# Antibody substitutions against a ribosomal protein eL8/eL30/eS12/Gadd45 domain-containing protein

The target was a ribosomal protein eL8/eL30/eS12/Gadd45 domain-containing protein from Eubacteriales.

Target sequence: MNEKERLLSFLGIARRAQKLSMGADAAQEAMQKGKTKLLLLASDLSERSERSARAAAQAASTPVLPAGVTMDEIAFSVGKRTGILAVNDSGFAGKLRAMLEEAAPAGMTEEVDSIDD

Starting antibody Fv, numbered sequentially along each chain: VH: DVQLQESGPSLVKPSQTLSLTCSVTGDSIRNDVWSWIRKFPGNRLEYMGYVDDDDTKHYNPSLKSRISITRDTSKNQYYLDLNSVTTEDTATYYCANWALAYWGQGTLVTVSA VL: DIVLTQSPATLSVTPGNSVSLSCRASQSLSLYLHWYQQKSHESPRLLIKAVSERASGIPSRFSGSGSGTDFTLSINSVETEDFGMYFCQQSKSKPFTFGGGTKLEIK

Here is the predicted structure of the unmutated complex.
């Protein structure tokens, strides 16, 4: 199982554990309530949706990380087609961050500017 | 839990527009992408299409100029319009989310003179 | 369009026996093959997603396998509630398409 498949499988586990708020409205609510530890954004999220999600995360002081997967790929793992996933558990968030850092291309720096908005 | 319910006429005359509403409860329609599927007599299923979060249309080419799928986030509803129907459009129509994990109960629409 | 061919069209089985339903694709699907059950007067129900992952609430007697263009839904020890139609569906290429179905009926 490659790194992308492993990430998507873990997102499915996070959903089953009820630690994942999926979609624009669910993620915004979780962030406003202070529950969210990490916001993940799909690679093909529209510019409008991305701006709105990042603004909500900034207002809630929620870190944001690109997920490196498409909305289609997310849908097959979690059952909803969305590019906006709020991870509401520090353990799951830490594991997801570590997986995404391992998947970074060779020579890519750890200081990807969009990660800690 | 997410529930979907189709509503609209059960009888439509040829050449008219078939219009259906899907009402979604238990989730915001902004949290997923929503589709229409139909099942013809004889058990053939057809994925009709969906509208993406940026309003990009993803329609089955067999329906392209006849189909319109729209949504109203304030009502938590989305809609199917199928223009210029014929008797070959007689089918049970389902609303469902994009991944087809949640389905409405289906509504039979008969196209008949 | 990707064509999905299901076989057999009808499968008669005595409850308690095991069966396999075939879905063959006109193109390689990777993991983008899913299985649905539809009983009389009901909506389709997702059984298996991504070739082999059971959907929530689906009994373990249902399993999926396959790769490339050849996929199988297996039902171990068929129960009376399992009779009905079974469809495969691909989400690799638009438009998404369904197979013609296999009717599972009591022998």
């Amino acid at each position: 199982m490659n790194e992308k498949e492993r990430l998507l499988s873990f997102l499915g586990i996070a959903r089953r554990a009820q630690k994942l708020s999926m979609g624009a409205d669910a993620a915004q609510e979780a962030m406003q309530k202070g529950k969210t530890k990490l916001l993940l954004l799909a690679s093909d999220l529209s510019e409008r949706s991305e701006r709105s999600a990042r603004a909500a995360a900034q207002a809630a002081s929620t870190p944001v990380l690109p997920a490196g997967v498409t909305m289609d790929e997310i849908a097959f793992s979690v059952g909803k087609r969305t590019g906006i996933l709020a991870v509401n558990d520090s353990g799951f968030a830490g594991k997801l961050r570590a997986m995404l850092e391992e998947a970074a291309p060779a020579g890519m720096t750890e200081e990807v500017d969009s990660i800690d908005d | 839990d997410v529930q979907l319910q189709e509503s609209g006429p059960s009888l439509v005359k040829p050449s008219q527009t078939l219009s259906l509403t899907c009402s979604v409860t238990g989730d915001s329609i902004r949290n997923d992408v929503w589709s229409w599927i139909r099942k013809f007599p004889g058990n053939r299923l057809e994925y009709m299409g969906y509208v993406d979060d940026d309003d990009t249309k993803h329609y089955n080419p067999s329906l392209k100029s006849r189909i319109s799928i729209t949504r109203d986030t304030s009502k938590n509803q989305y809609y199917l319009d199928l223009n210029s129907v014929t008797t070959e459009d007689t089918a049970t129509y389902y609303c469902a989310n994009w991944a087809l994990a949640y389905w409405g109960q289906g509504t039979l629409v008969t196209v008949s003179a | 369009d990707i064509v999905l061919t299901q076989s057999p069209a009808t499968l008669s089985v005595t409850p308690g026996n095991s069966v396999s339903l075939s879905c063959r694709a006109s193109q390689s699907l990777s993991l983008y093959l899913h299985w649905y059950q539809q009983k009389s007067h009901e909506s389709p129900r997702l059984l298996i997603k991504a070739v082999s992952e059971r959907a929530s609430g689906i009994p373990s007697r249902f399993s999926g396998s396959g790769s490339g263009t050849d996929f199988t839904l297996s039902i171990n020890s068929v129960e009376t509630e399992d009779f009905g139609m079974y469809f495969c569906q691909q989400s690799k290429s638009k438009p998404f398409t369904f197979g013609g179905g296999t009717k599972l009926e009591i022998k």

All structures and binding outcomes described here were computed from models of the complex, and none was measured.

1. Changing heavy-chain aspartate 53 to asparagine was predicted to be damaging. In CDR-H2, Asp53 had made a backbone hydrogen bond with target Arg48 and another hydrogen bond to target Ser49. Asparagine made neither and only grazed target Arg81. Since the two side chains are similar in size, the loss probably reflected charge or hydrogen-bonding pattern. The starting design was retained.

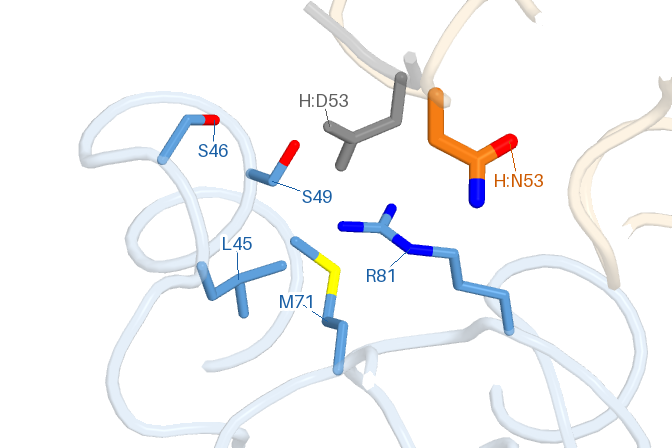
Heavy-chain aspartate 53 (gray) to asparagine (orange), with target Leu45, Ser46, Ser49, Met71 and Arg81 in blue. In every panel, a dashed line is a polar contact in that particular model; the description keeps to bonds found in a majority of the models.

2. With heavy-chain asparagine 31 changed to phenylalanine and tryptophan 98 to aspartate, computed binding went down sharply. Asn31 in CDR-H1 had hydrogen-bonded to the target backbone at Ala24, Asp25 and Ala26, while Trp98 in CDR-H3 lay against target Asp72, Ala75, Phe76 and Arg81. The mutant could not be placed reliably. A phenyl ring cannot supply those hydrogen bonds and aspartate lacks a broad packing surface, so either substitution could have been responsible.

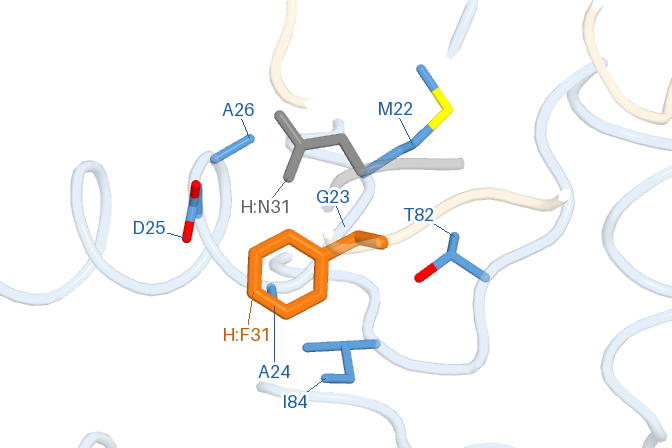
Heavy-chain asparagine 31 to phenylalanine, overlaid on the earlier pose beside target Met22 through Ala26.

3. Heavy-chain asparagine 97 to tyrosine made predicted affinity fall steeply. This CDR-H3 asparagine had formed a hydrogen bond to the backbone of target Gly79. No dependable binding arrangement emerged with tyrosine, whose ring may have been too large for the position.

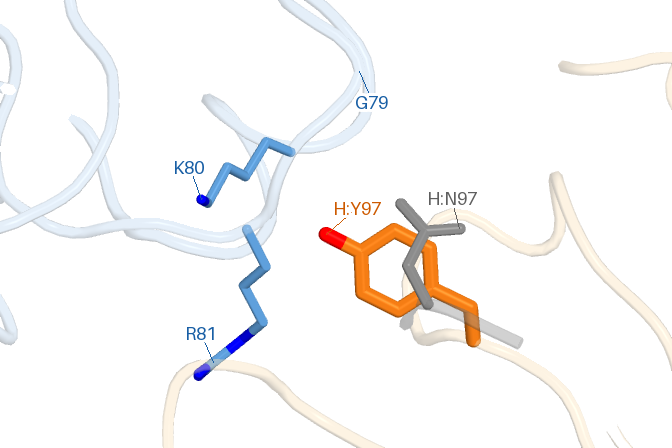
Heavy-chain asparagine 97 to tyrosine, with target Gly79, Lys80 and Arg81.

4. Light-chain leucine 31 to valine, together with lysine 49 to threonine, was predicted to be very damaging. Neither residue at CDR-L1 position 31 touched the target consistently. Framework Lys49 had brushed target Phe76, Ser77 and Gly79, whereas threonine brushed only Phe76, and heavy-chain Asn31 lost its packing against target Met22. These modest differences did not readily explain so large a drop.

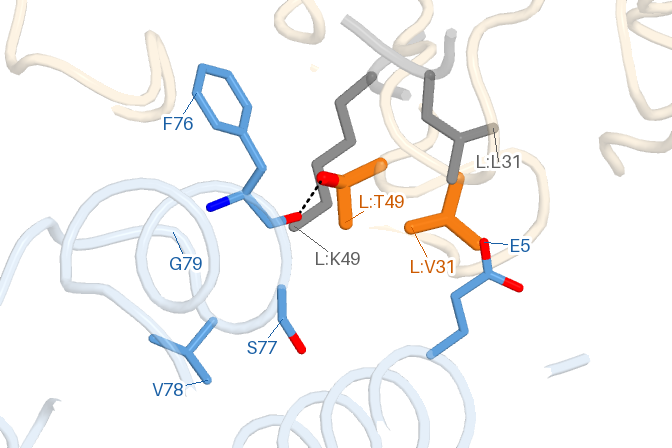
Light-chain leucine 31 to valine and lysine 49 to threonine, with target Glu5 and Phe76 through Gly79.

5. When heavy-chain aspartate 27 became tryptophan and tryptophan 98 became tyrosine, predicted affinity fell far below that of the starting design. Asp27 in CDR-H1 had formed a salt bridge with target Lys80. The mutant gave up that charge and also shrank the ring facing target Phe76 and Arg81. Its position on the target was uncertain, and the two effects could not be separated.

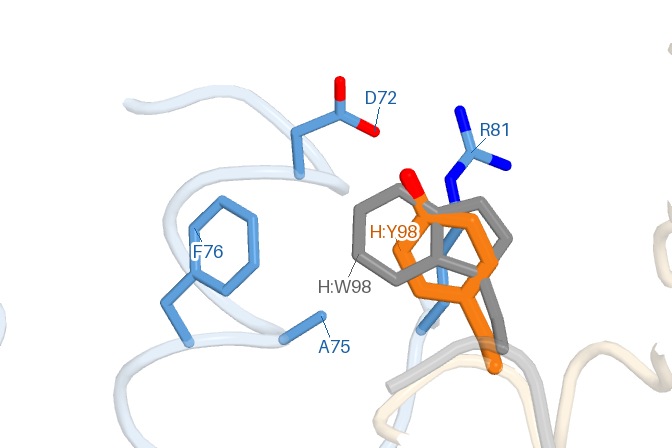
Heavy-chain tryptophan 98 to tyrosine, superimposed on the earlier pose with target Asp72, Ala75, Phe76 and Arg81.

6. Light-chain leucine 31 to asparagine, together with histidine 34 to methionine, was predicted to be advantageous. In CDR-L1, position 31 still had no stable contact, but Met34 packed against target Phe76, which histidine had scarcely reached. A flexible, nonpolar side chain plausibly fitted that aromatic ring better. Both substitutions were carried forward in the best design so far.

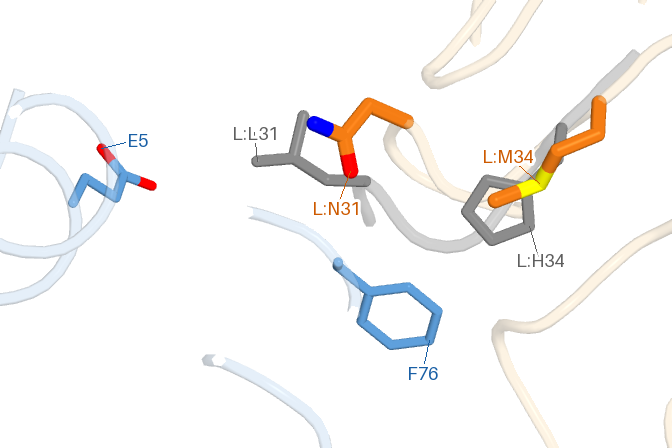
Light-chain leucine 31 to asparagine and histidine 34 to methionine, with target Glu5 and Phe76.

7. Heavy-chain tryptophan 98 to tyrosine was combined with light-chain methionine 34 to histidine, and computed binding went down relative to the best design so far. Tyr98 kept tryptophan's packing partners and added a hydrogen bond to target Asp72, while His34 still lay against target Phe76. The contacts therefore offered no clear explanation, and an extra hydrogen bond did not guarantee a gain.

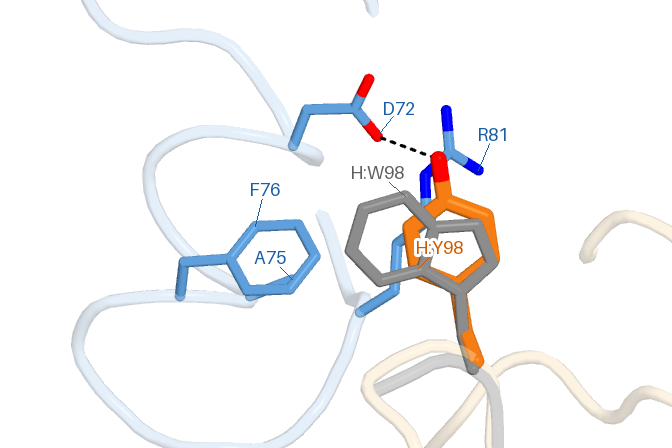
Heavy-chain tryptophan 98 to tyrosine, with target Asp72, Ala75, Phe76 and Arg81.

8. Light-chain methionine 34 to histidine, made alone, lowered predicted affinity. Packing against target Phe76 dwindled to a glancing touch. Because light-chain Asn31 stayed in place, this reversal isolated the value of methionine and suggested that it had driven the gain in mutant 6. Met34 was kept.

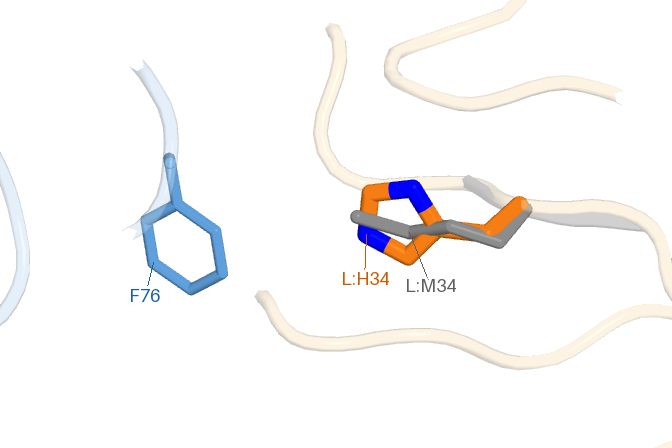
Light-chain methionine 34 to histidine, beside target Phe76.

9. Changing heavy-chain serine 28 to phenylalanine and arginine 30 to alanine was predicted to be severely damaging. Both CDR-H1 residues had rested against target Asp25, serine offering a hydrogen bond and arginine a salt bridge. Arg30 had also met target Ala24 through packing and a backbone hydrogen bond. The mutant lacked a reliable pose, perhaps because neither new side chain could partner the acidic group.

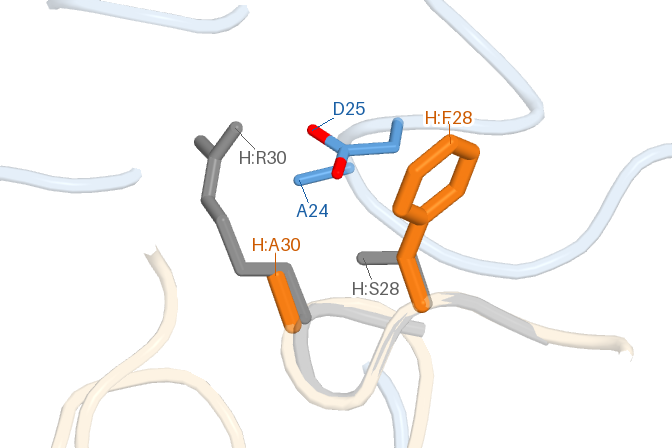
Heavy-chain serine 28 to phenylalanine and arginine 30 to alanine, overlaid on the earlier pose with target Ala24 and Asp25.

10. Heavy-chain tryptophan 98 to aspartate sent computed binding far down, leaving no trustworthy model of the complex. A small acid probably could not replace the ring's packing across target Ala75, Phe76 and Arg81, and might have been repelled by target Asp72. This substitution thus sufficed for a large loss, leaving the effect of heavy-chain Phe31 in mutant 2 unknown.

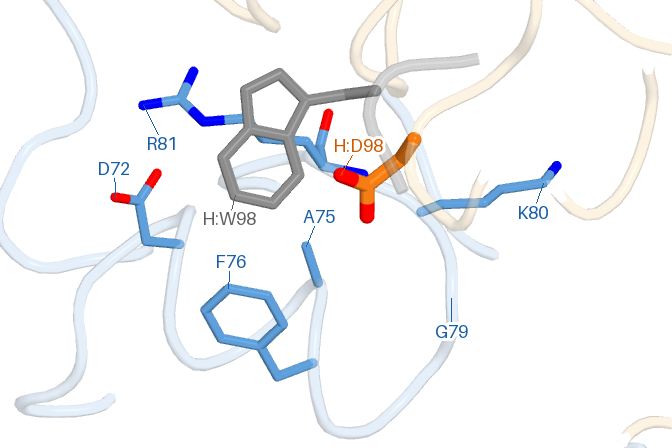
Heavy-chain tryptophan 98 to aspartate, set on the earlier pose near target Asp72, Ala75, Phe76 and Arg81.

11. With heavy-chain arginine 30 changed to isoleucine, predicted affinity fell sharply. Isoleucine offers nonpolar bulk but cannot reproduce the salt bridge to target Asp25, and the binding geometry became uncertain. Taken with mutant 9, this suggested that the position needed arginine's charge, its reach or both.

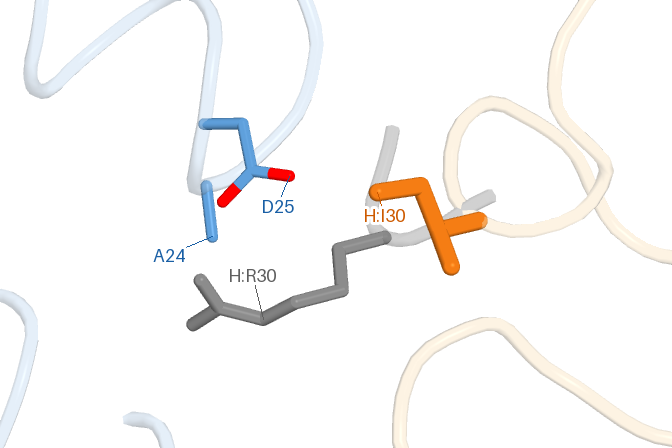
Heavy-chain arginine 30 to isoleucine, with target Ala24 and Asp25.

12. Heavy-chain alanine 101 to aspartate was predicted to be damaging. Neither residue at this CDR-H3 position made lasting contact with the target. However, heavy-chain Asn97 lost its hydrogen bond to target Gly79, and heavy-chain Trp98 its packing against target Asp72. The added charge may have acted indirectly by disturbing the loop.

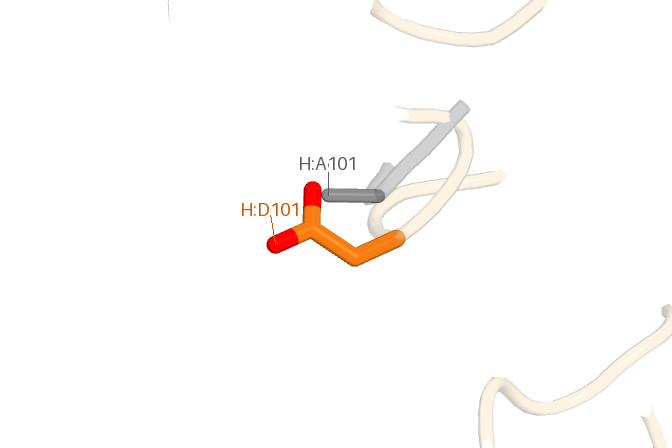
Heavy-chain alanine 101 to aspartate, with no target residue near enough to draw.

13. After light-chain serine 91 was changed to leucine, computed binding went down. Both side chains packed against target Phe76 from CDR-L3, and a potentially repulsive approach between heavy-chain Arg71 and target Arg48 disappeared. The contacts did not account for the decline, although leucine may have crowded the site.

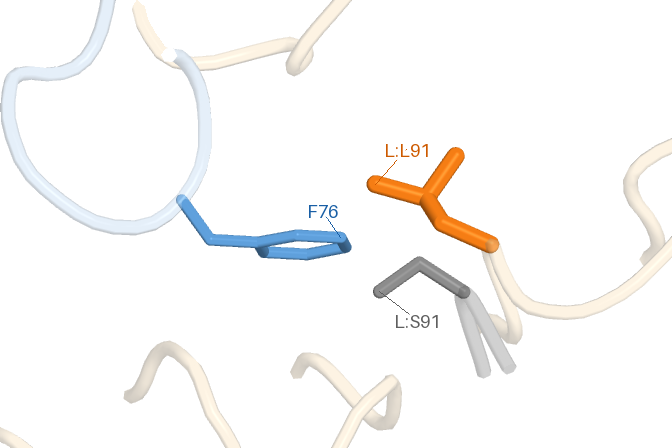
Light-chain serine 91 to leucine, beside target Phe76.

14. Heavy-chain aspartate 27 to glutamate and aspartate 52 to lysine together caused a large fall in predicted affinity. The aspartates had formed salt bridges with target Lys80 and Arg81, respectively, and the mutant could not be positioned with confidence. Reversing the CDR-H2 charge opposite Arg81 seemed the likelier cause, since glutamate remains acidic, but neither substitution was tested alone.

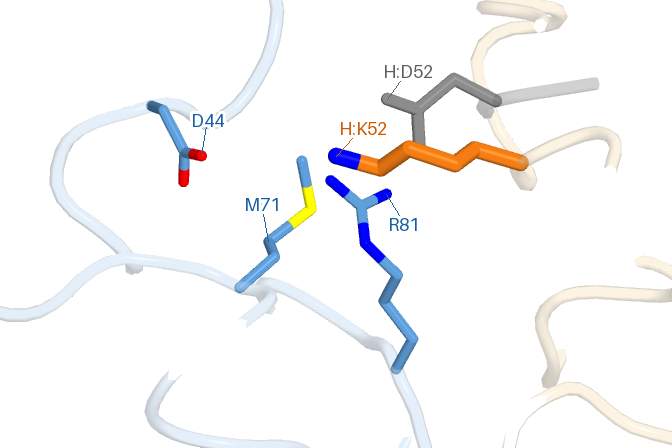
Heavy-chain aspartate 52 to lysine, superimposed on the earlier pose with target Asp44, Met71 and Arg81.

15. Changing heavy-chain tryptophan 98 to proline was predicted to be highly damaging, and no convincing pose remained. Like aspartate, proline lacks the aromatic face that had spanned target Asp72, Ala75, Phe76 and Arg81. Its constrained backbone may also have reshaped CDR-H3.

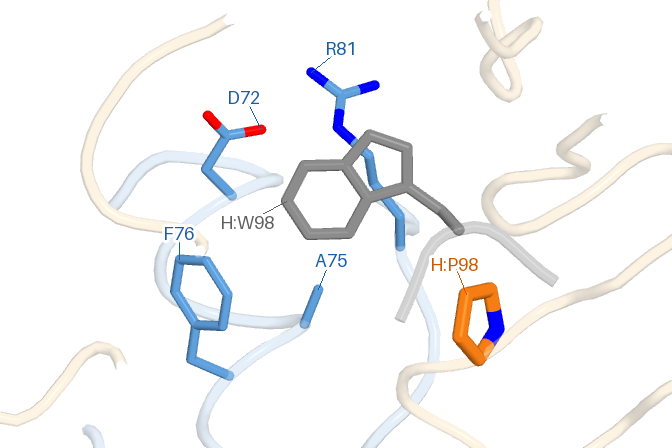
Heavy-chain tryptophan 98 to proline, overlaid on the earlier pose with target Asp72, Ala75, Phe76 and Arg81.

16. With heavy-chain valine 33 changed to alanine, computed binding went up. The smaller CDR-H1 residue still packed against target Arg81, though their backbone hydrogen bond was lost, as were the contacts of heavy-chain Arg30 with target Ala24. In exchange, heavy-chain Tyr50 came to rest against target Arg81, and heavy-chain Asp54 traded packing against target Ser46 for hydrogen bonds to Ser46 and Ser49. Removing bulk may have let CDR-H2 settle more favorably. Ala33 joined the two light-chain substitutions in the best design so far.

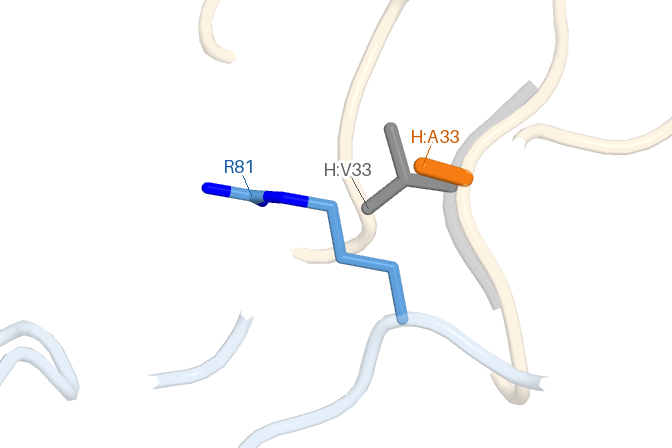
Heavy-chain valine 33 to alanine, beside target Arg81.

17. Heavy-chain aspartate 54 to phenylalanine, paired with light-chain tyrosine 32 to glycine, made predicted affinity fall. Phe54 replaced the hydrogen bonds to the target serines with packing against target Leu45, Ser46, Ser49 and Met71. Gly32 lost the contact that tyrosine had made from CDR-L1 to target Phe76. Either loss could have outweighed the new packing.

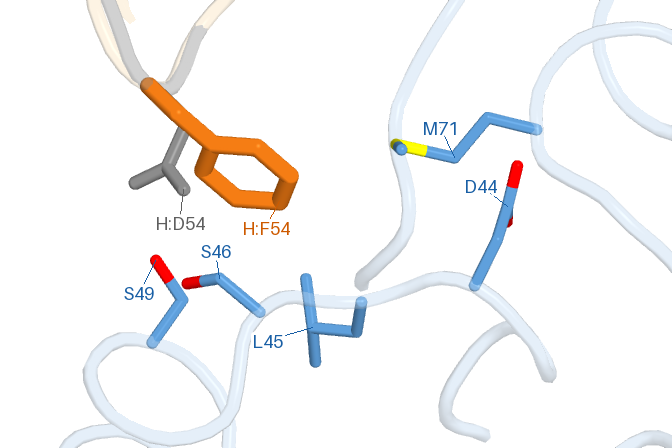
Heavy-chain aspartate 54 to phenylalanine, with target Asp44, Leu45, Ser46, Ser49 and Met71.

18. Heavy-chain asparagine 97 to valine was predicted to be strongly damaging. By this stage Asn97 only skimmed target Gly79, and valine made no persistent contact. Heavy-chain Asp53 gained a hydrogen bond to target Thr82, but heavy-chain Asp54 lost its bond to target Ser49 and heavy-chain Trp98 its packing against target Asp72. Since tyrosine had also fared badly here, asparagine may have supported the loop's shape beyond any direct contact.

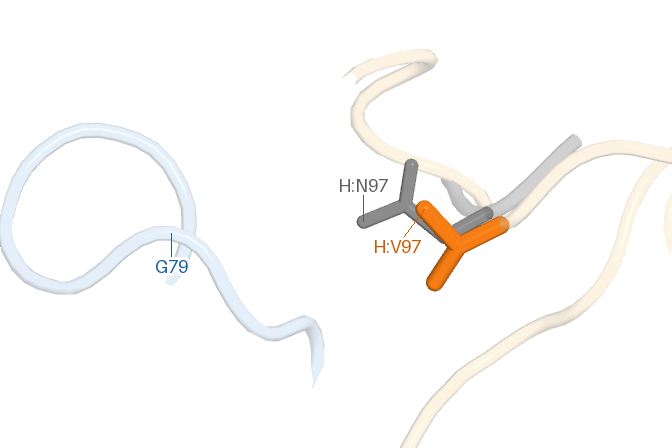
Heavy-chain asparagine 97 to valine, beside target Gly79.

Mutant 16 was the best design overall, with predicted binding far above that of the start and a confidently modeled interface. It combined heavy-chain valine 33 to alanine with light-chain leucine 31 to asparagine and histidine 34 to methionine.

Final sequence: VH: DVQLQESGPSLVKPSQTLSLTCSVTGDSIRNDAWSWIRKFPGNRLEYMGYVDDDDTKHYNPSLKSRISITRDTSKNQYYLDLNSVTTEDTATYYCANWALAYWGQGTLVTVSA VL: DIVLTQSPATLSVTPGNSVSLSCRASQSLSNYLMWYQQKSHESPRLLIKAVSERASGIPSRFSGSGSGTDFTLSINSVETEDFGMYFCQQSKSKPFTFGGGTKLEIK

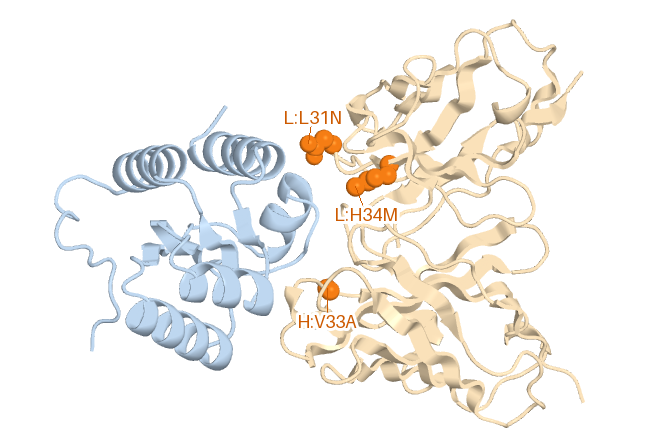
The final complex, with the target pale blue, the binder pale orange and side chains that differ from the start as orange spheres.

The predictions favored aromatic and flexible nonpolar side chains around target Phe76: heavy-chain Trp98 and light-chain Met34, probably helped by light-chain Tyr32, with a small serine at light-chain 91. At target Lys80 and Arg81, the preferred design offered acidic heavy-chain Asp27, Asp32 and Asp52, with small Ala33 and aromatic Tyr50 against the arginine. Around target Asp25, it used positively charged heavy-chain Arg30 and hydrogen bonds from heavy-chain Ser28 and Asn31. The target serines were met by heavy-chain aspartates, first Asp53 and finally Asp54. Several of these roles rested on modeled contacts or paired substitutions alone.

The predictions argued against replacing heavy-chain Trp98 with a nonaromatic residue, making heavy-chain Arg30 nonpolar or neutralizing heavy-chain Asp53, and probably against placing a positive charge opposite target Arg81. They also favored keeping heavy-chain Asn97 and Ala101, even though these made little or no direct contact with the target.